The binder covers a largely helical surface of a MerR family transcriptional regulator from Pseudomonadota, where arginines lie among nonpolar side chains. It is an 81-residue minibinder that meets this surface with two helices and the acidic loop between them.

Target sequence: MKIGELAERTGISVRMLRYYEAEGLLRPTRTGSGYRDFSEADAETAQRIRLLGSAGLNLRTIQQLLPCVQSDHPLFTPCDDLRRILTEQIELFDRRIEILNQSRSILAGFLSSAS

Starting binder: SEEIILKAKVLFNLNDNAEDKMKMLEFMMNDDEDDDDEDDEEQKKEDKEEMEKIIAEINALFAEMMIIMKQIMEEMKEEAQ

Predicted starting complex, target first:
Amino acid sequence: MKIGELAERTGISVRMLRYYEAEGLLRPTRTGSGYRDFSEADAETAQRIRLLGSAGLNLRTIQQLLPCVQSDHPLFTPCDDLRRILTEQIELFDRRIEILNQSRSILAGFLSSAS
Amino acid sequence: SEEIILKAKVLFNLNDNAEDKMKMLEFMMNDDEDDDDEDDEEQKKEDKEEMEKIIAEINALFAEMMIIMKQIMEEMKEEAQ
């Protein structure tokens, strides 16, 4: 499929899809006319990149995860890099939540004093 | 101190995330490639909306980084006493 059809199907902007290609996350073939030809697998990959990005992962981390989720048989043996990366990201999120809770507690204290 | 070091690690991670998004934004702003099936006004609107979302995400990351930096500074001030 051409990039415009992929954008419509995935809900990802054309410029974002070109960025994914420029970063090596999508690798479409080229037609005889020179246009990009994306597969159904490319559409699935693009949606996974978008989902992981919406969870707060940067593109470098997503690139490390993609080989594990693109395997034909990912359910037979869990990828050790996948578990390690997810664990590290969750730990970073937990620390961010703790830091923000300190700020929330300060505001809550001011609110209590204002009443 | 161990608390300050942990907060510095989070700060560096947020900075890496912001740099990643700034690189993405720069690419999208400088991308002038045309494709045969994607030159309508709807596509330009979707591109603009995505870039605005990225800008908002960058600003949110900077705001969170400011919170962490203030906490680090207060903890360093307390440890110097």
């Amino acid at each position: 499929m051409k990039i415009g059809e992929l954008a419509e199907r995935t809900g990802i902007s054309v410029r974002m899809l070109r960025y994914y290609e420029a970063e090596g996350l999508l690798r479409p073939t080229r037609t005889g006319s020179g246009y990009r030809d994306f597969s159904e697998a490319d559409a699935e990959t693009a949606q996974r990149i978008r989902l992981l990005g919406s969870a707060g992962l940067n593109l470098r981390t997503i690139q490390q995860l993609l080989p594990c989720v693109q395997s034909d048989h990912p359910l037979f043996t869990p990828c050790d890099d996948l578990r390690r990366i997810l664990t590290e990201q969750i730990e970073l999120f937990d620390r961010r939540i703790e830091i923000l809770n300190q700020s929330r507690s300060i505001l809550a204290g001011f609110l209590s004093s204002a009443s | 101190s161990e608390e300050i070091i942990l907060k510095a690690k989070v700060l560096f991670n947020l900075n890496d995330n912001a740099e990643d998004k700034m690189k993405m934004l720069e690419f999208m702003m400088n991308d002038d490639e045309d494709d045969d099936d994607e030159d309508d006004e709807e596509q330009k609107k979707e591109d603009k909306e995505e870039m605005e979302k990225i800008i908002a995400e960058i600003n949110a990351l900077f705001a969170e980084m400011m919170i962490i930096m203030k906490q680090i500074m207060e903890e360093m001030k307390e440890e110097a006493q």

All structures and binding outcomes here come from computation, not experiment. Each step edits the incumbent, the best design so far.

What happens when E64Y puts an aromatic ring on the binder's second helix?

Result: The edit is expected to reduce affinity. Binder Glu64 forms a salt bridge with target Arg96, whereas tyrosine rests against target Leu100. The new packing apparently does not repay the lost charge pair.

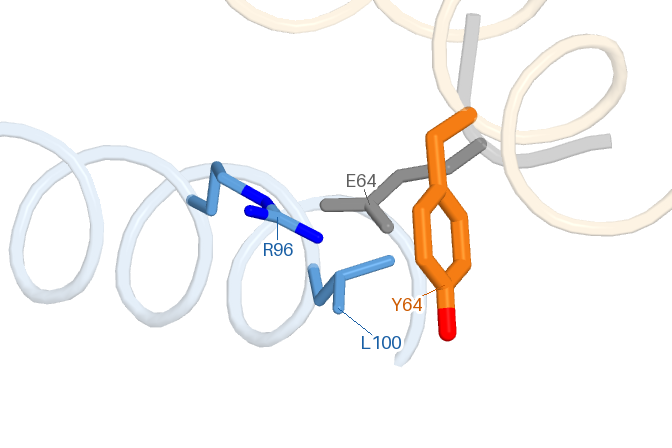
E64Y, with the old side chain in gray, the new one in orange, and target Arg96 and Leu100 in blue. In every panel, a dashed line is a polar contact in that particular model; some don't hold up in repeat predictions, and the text doesn't count them.

How does the binder respond to L14V, E38R and I67V together?

Result: Predicted binding is about the same, and the incumbent stays. The smaller residue at binder position 14 still meets target Arg96, and position 67 remains peripheral. Binder Glu38 gives up packing with target Val14 and a salt bridge to target Arg18, at no evident net cost.

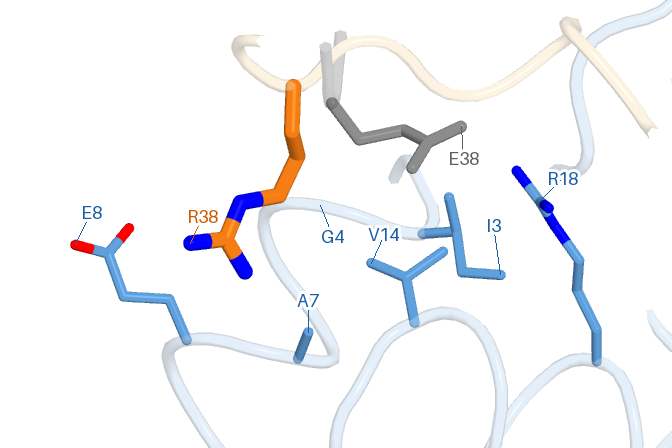
E38R, with target residues including Gly4, Val14 and Arg18.

What if E38Q simply neutralizes that loop glutamate?

Result: Expected affinity hardly changes. Glutamine makes no lasting contact with the target, but binder Glu33 picks up a salt bridge to target Arg18. The loop's acids may be able to cover for one another.

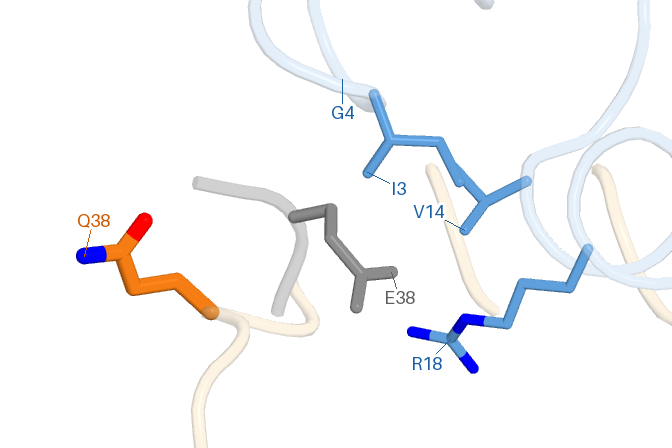
E38Q near target Ile3, Gly4, Val14 and Arg18.

What does D47H do on the second helix?

Result: The variant is predicted to bind about as well as the incumbent. Binder Asp47 hydrogen-bonds to target Ser13 and the backbone of target Arg15, and pairs with that arginine's charge. Histidine only lies against the arginine. A new hydrogen bond from binder Glu50 to target Ser13 may partly compensate.

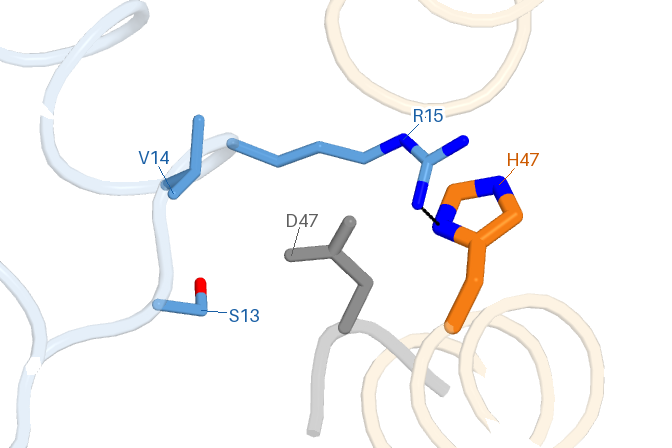
D47H beside target Ser13, Val14 and Arg15.

Where do E3A, K7R and E64K, which make the binder more positive, leave it?

Result: It is predicted to bind far worse, and cannot be placed reliably on the target. In the incumbent, binder Glu3 sits near target Glu98, and binder Lys7 contacts target Ile99 and Gln102. Reversing the charge that faces target Arg96 is a plausible cause, though E64K is not tested alone.

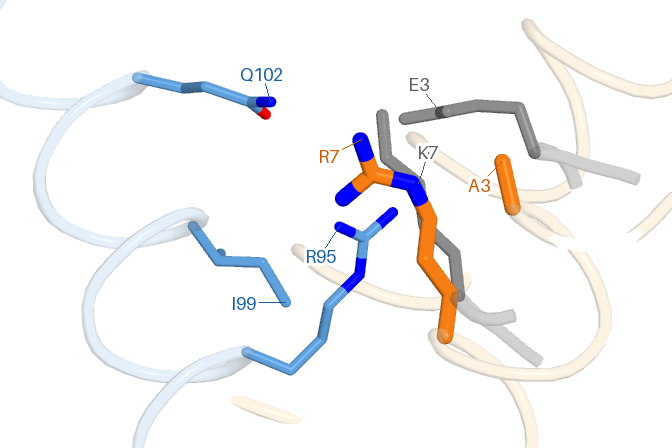
K7R and E3A, with target Arg95, Ile99 and Gln102.

How does the combination of E33F, E46R and E64P fare?

Result: These edits are expected to reduce affinity. Binder position 33 loses its salt bridge to target Arg36 and only grazes target Arg18, while binder Arg46 reaches target Glu8. Proline at 64 trades the bridge to target Arg96 for contact with target Leu100 and may strain the helix. Their separate effects are unknown.

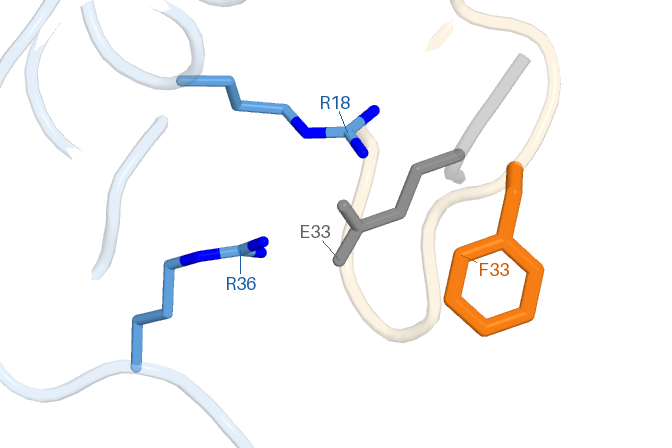
E33F alongside target Arg18 and Arg36.

And what about E38R by itself?

Result: Predicted affinity is essentially unchanged. The arginine finds no stable partner in place of target Val14 and Arg18. Together with E38Q, this suggests that binder Glu38 is dispensable despite its salt bridge.

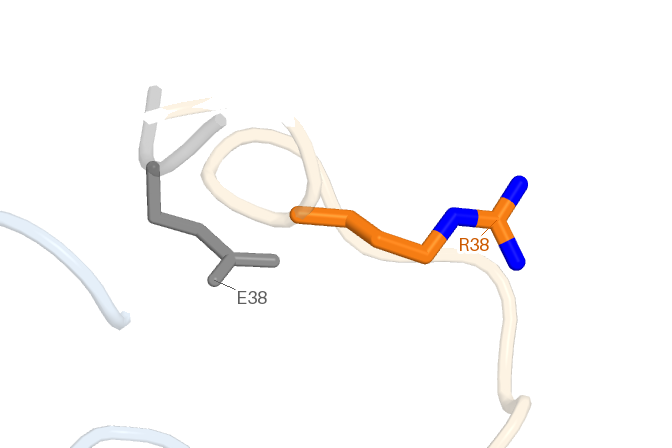
E38R, with the old binder laid onto the new pose and no target residue near enough to draw.

Does Q43R, on the second helix, make a difference?

Result: Modelled binding stays about level. Like glutamine, the arginine leans on target Val14, although it brings a positive charge near target Arg18. The retained packing may explain the tolerance.

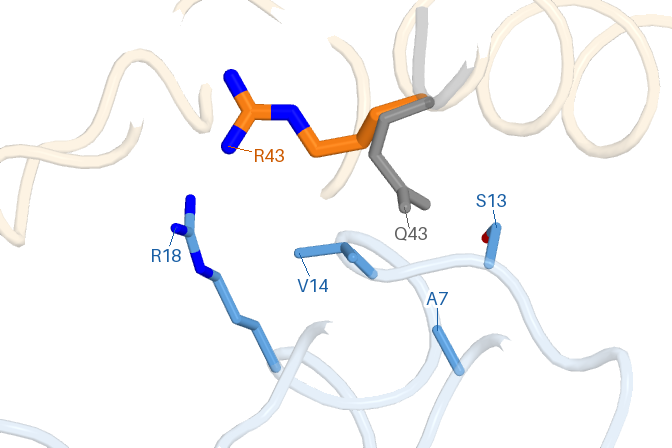
Q43R among target Ala7, Ser13, Val14 and Arg18.

What follows when F27Q swaps a ring for an amide on the first helix?

Result: This single edit is expected to reduce affinity sharply. Binder Phe27 nestles against target Arg18, Tyr19 and Ala22, and with glutamine no dependable bound arrangement emerges. The ring probably supplies a broad nonpolar face that a flexible, polar side chain cannot.

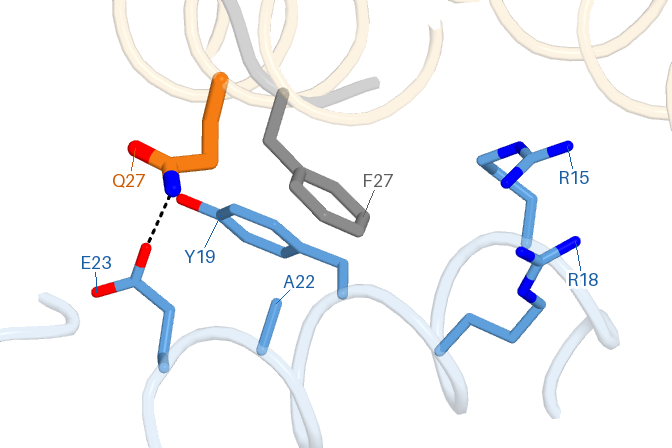
F27Q, with target residues including Arg18, Tyr19 and Ala22.

How does glutamine do earlier in that helix, as V10Q?

Result: The design is predicted to bind worse. Binder Val10 fits against target Arg95, Arg96 and Ile99, but glutamine keeps only target Arg95. Arginine has a hydrocarbon stem beneath its charged tip, so this patch likely suits a compact nonpolar residue.

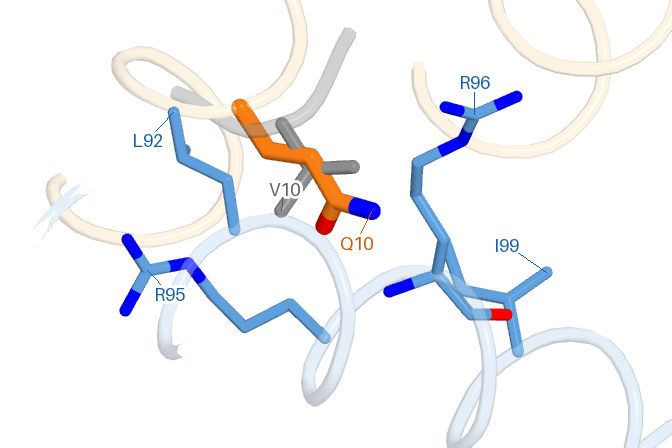
V10Q facing target Leu92, Arg95, Arg96 and Ile99.

What comes of combining M24W, D31W and M51E?

Result: Worse binding is predicted. Binder Trp24 keeps methionine's contacts with target Met16 and Tyr19 and adds target Arg15. Binder Trp31 still touches target Arg15 and Arg18 but forms no salt bridge, and binder Glu51 has no steady partner. Binder Met28 loses target Met16, hinting that the added bulk disturbs neighboring packing.

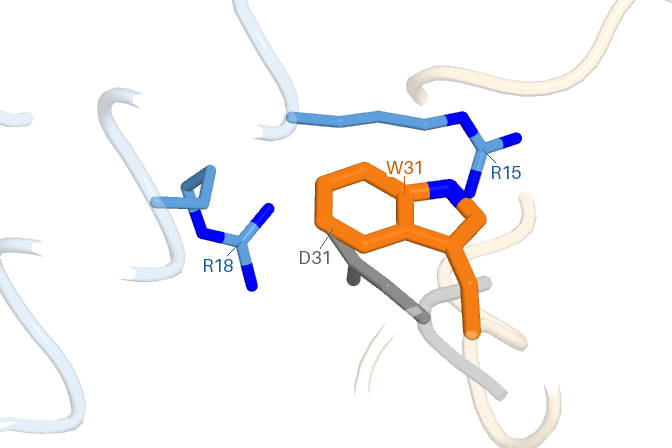
D31W next to target Arg15 and Arg18.

What if M24L, E64G and I67A shorten side chains on both helices?

Result: The set is expected to reduce affinity greatly, and it yields no trustworthy complex. The edits alter the binder's contact with target Met16 and Tyr19, remove its partner for target Arg96 and trim a peripheral isoleucine. Glycine may also loosen the helix, but no edit can be singled out.

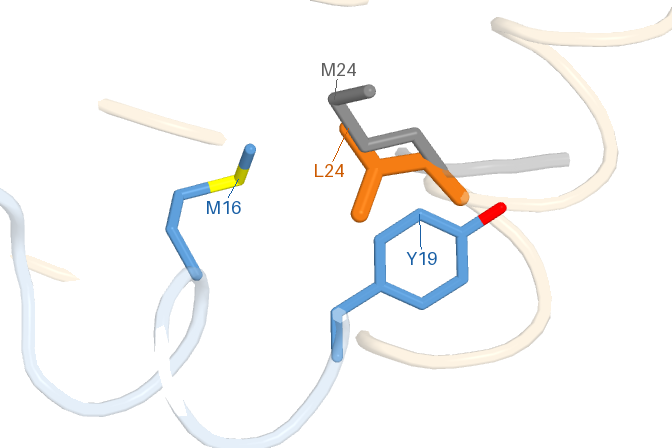
M24L with target Met16 and Tyr19.

What does one extra methylene do in D20E?

Result: The edit is expected to enhance affinity, and this design becomes the incumbent. Binder Asp20 lies against target Asn58 and Leu59 and hydrogen-bonds to the leucine's backbone. Glutamate keeps all this and also bonds to the backbone of target Arg60. The longer reach seems to place the carboxylate better among the backbone NH groups.

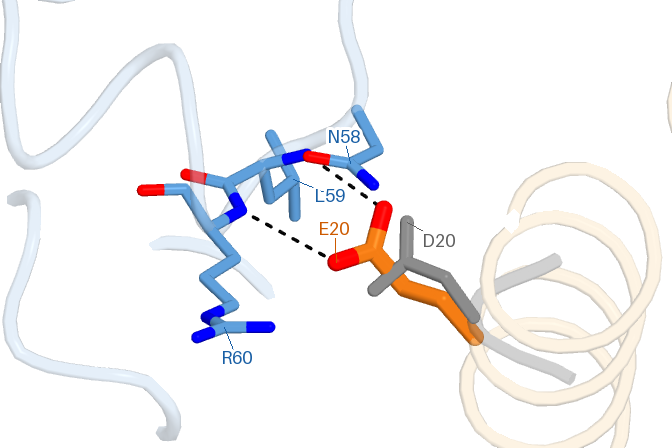
D20E at target Asn58, Leu59 and Arg60.

With Glu20 carried forward in the binder, how does M29T fare?

Result: It is predicted to bind worse. Both side chains merely brush target Arg15, so direct contacts do not explain the outcome. The effect may be indirect, since the backbones of binder Asp31 and Glu33 lose hydrogen bonds to target Arg15 and Arg18, respectively.

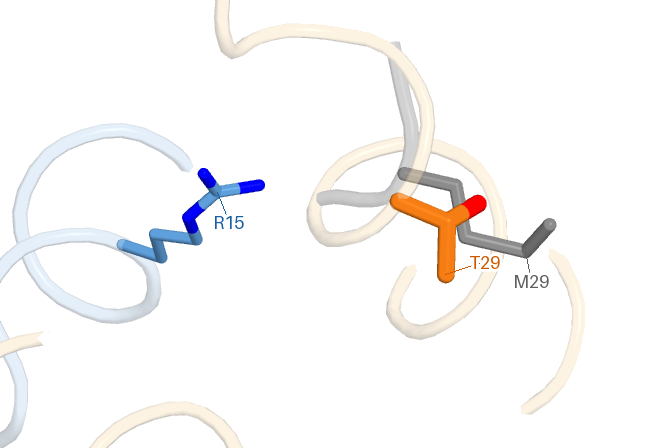
M29T near target Arg15.

What do E3D, L14F and D47L do together?

Result: Far worse binding is predicted, with no credible placement on the target. In the incumbent, binder Glu3 is marginal, binder Leu14 meets target Arg96, and binder Asp47 engages target Arg15. Since D47H is tolerated, losing that acid is an insufficient explanation. Crowding by phenylalanine or leucine's lack of polar groups could contribute.

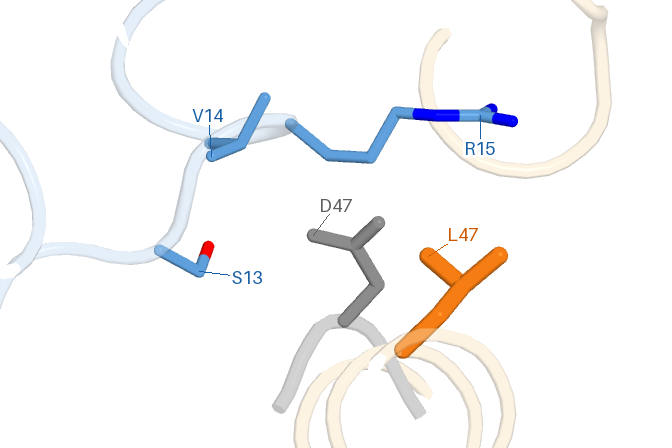
D47L with target Ser13, Val14 and Arg15.

What happens when N17D, D31A and D39R redistribute charge?

Result: The design is predicted to bind better, and all three edits enter the incumbent. Binder Asp17 keeps the hydrogen bond to target Asn58 and now packs against it too. Binder Ala31 gives up the bridge to target Arg18 but retains its backbone bond to target Arg15. Previously unengaged, binder position 39 now lies along target Val14 and Arg15, despite the like charge. Binder Asp37 also replaces Glu33 in bridging to target Arg36. The credit belongs to the set.

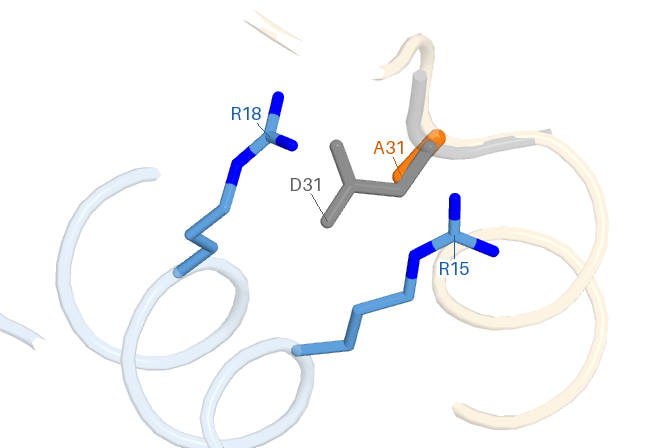
D31A beside target Arg15 and Arg18.

How does the loop take a leucine, in D32L?

Result: The edit is expected to reduce affinity severely, so the incumbent stands. Binder Asp32 hydrogen-bonds to target Arg18 through its backbone, and the variant's position on the target is uncertain. Leucine has the same backbone groups, so aspartate may instead matter for the loop's shape.

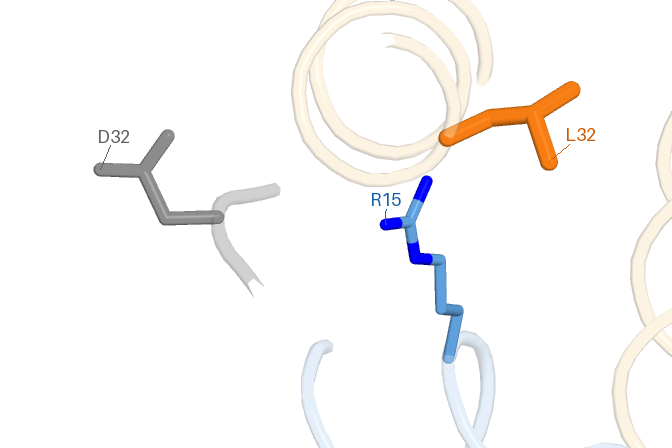
D32L, with the variant laid onto the earlier design's pose and target Arg15 drawn.

The best design overall carries N17D, D20E, D31A and D39R. It is predicted to bind better than the start, and its interface is modelled with confidence.

Final binder: SEEIILKAKVLFNLNDDAEEKMKMLEFMMNADEDDDDERDEEQKKEDKEEMEKIIAEINALFAEMMIIMKQIMEEMKEEAQ

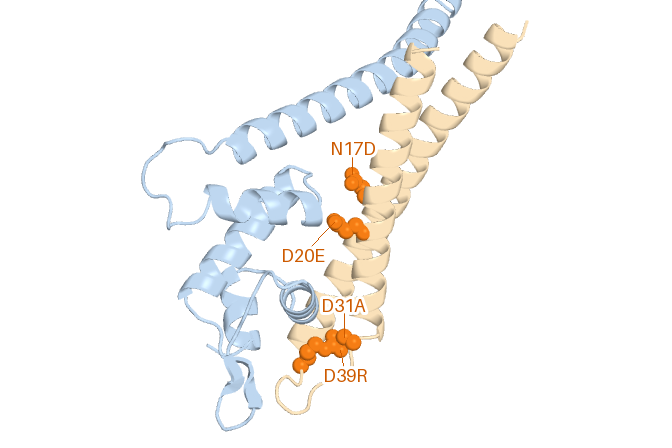
The final complex, with the target in pale blue, the binder in pale orange and side chains that differ from the start as orange spheres.

What, then, does this target want? The predictions favor nonpolar packing from the first helix: an aromatic ring at binder position 27 against target Arg18, Tyr19 and Ala22, and a compact hydrophobic residue at position 10 against target Arg95, Arg96 and Ile99. They favor glutamate at binder position 20, reaching the backbone of target Leu59 and Arg60, and at position 64, pairing with target Arg96. Binder Asp17, Ala31 and Arg39 are supported only as a group, while positions 38, 43 and 47 accept the polar replacements tried.

They argue against glutamine at the binder's nonpolar anchors, against losing its Glu64, and against assuming that its Met29 and Asp32 are free to change because their side chains make little contact with the target.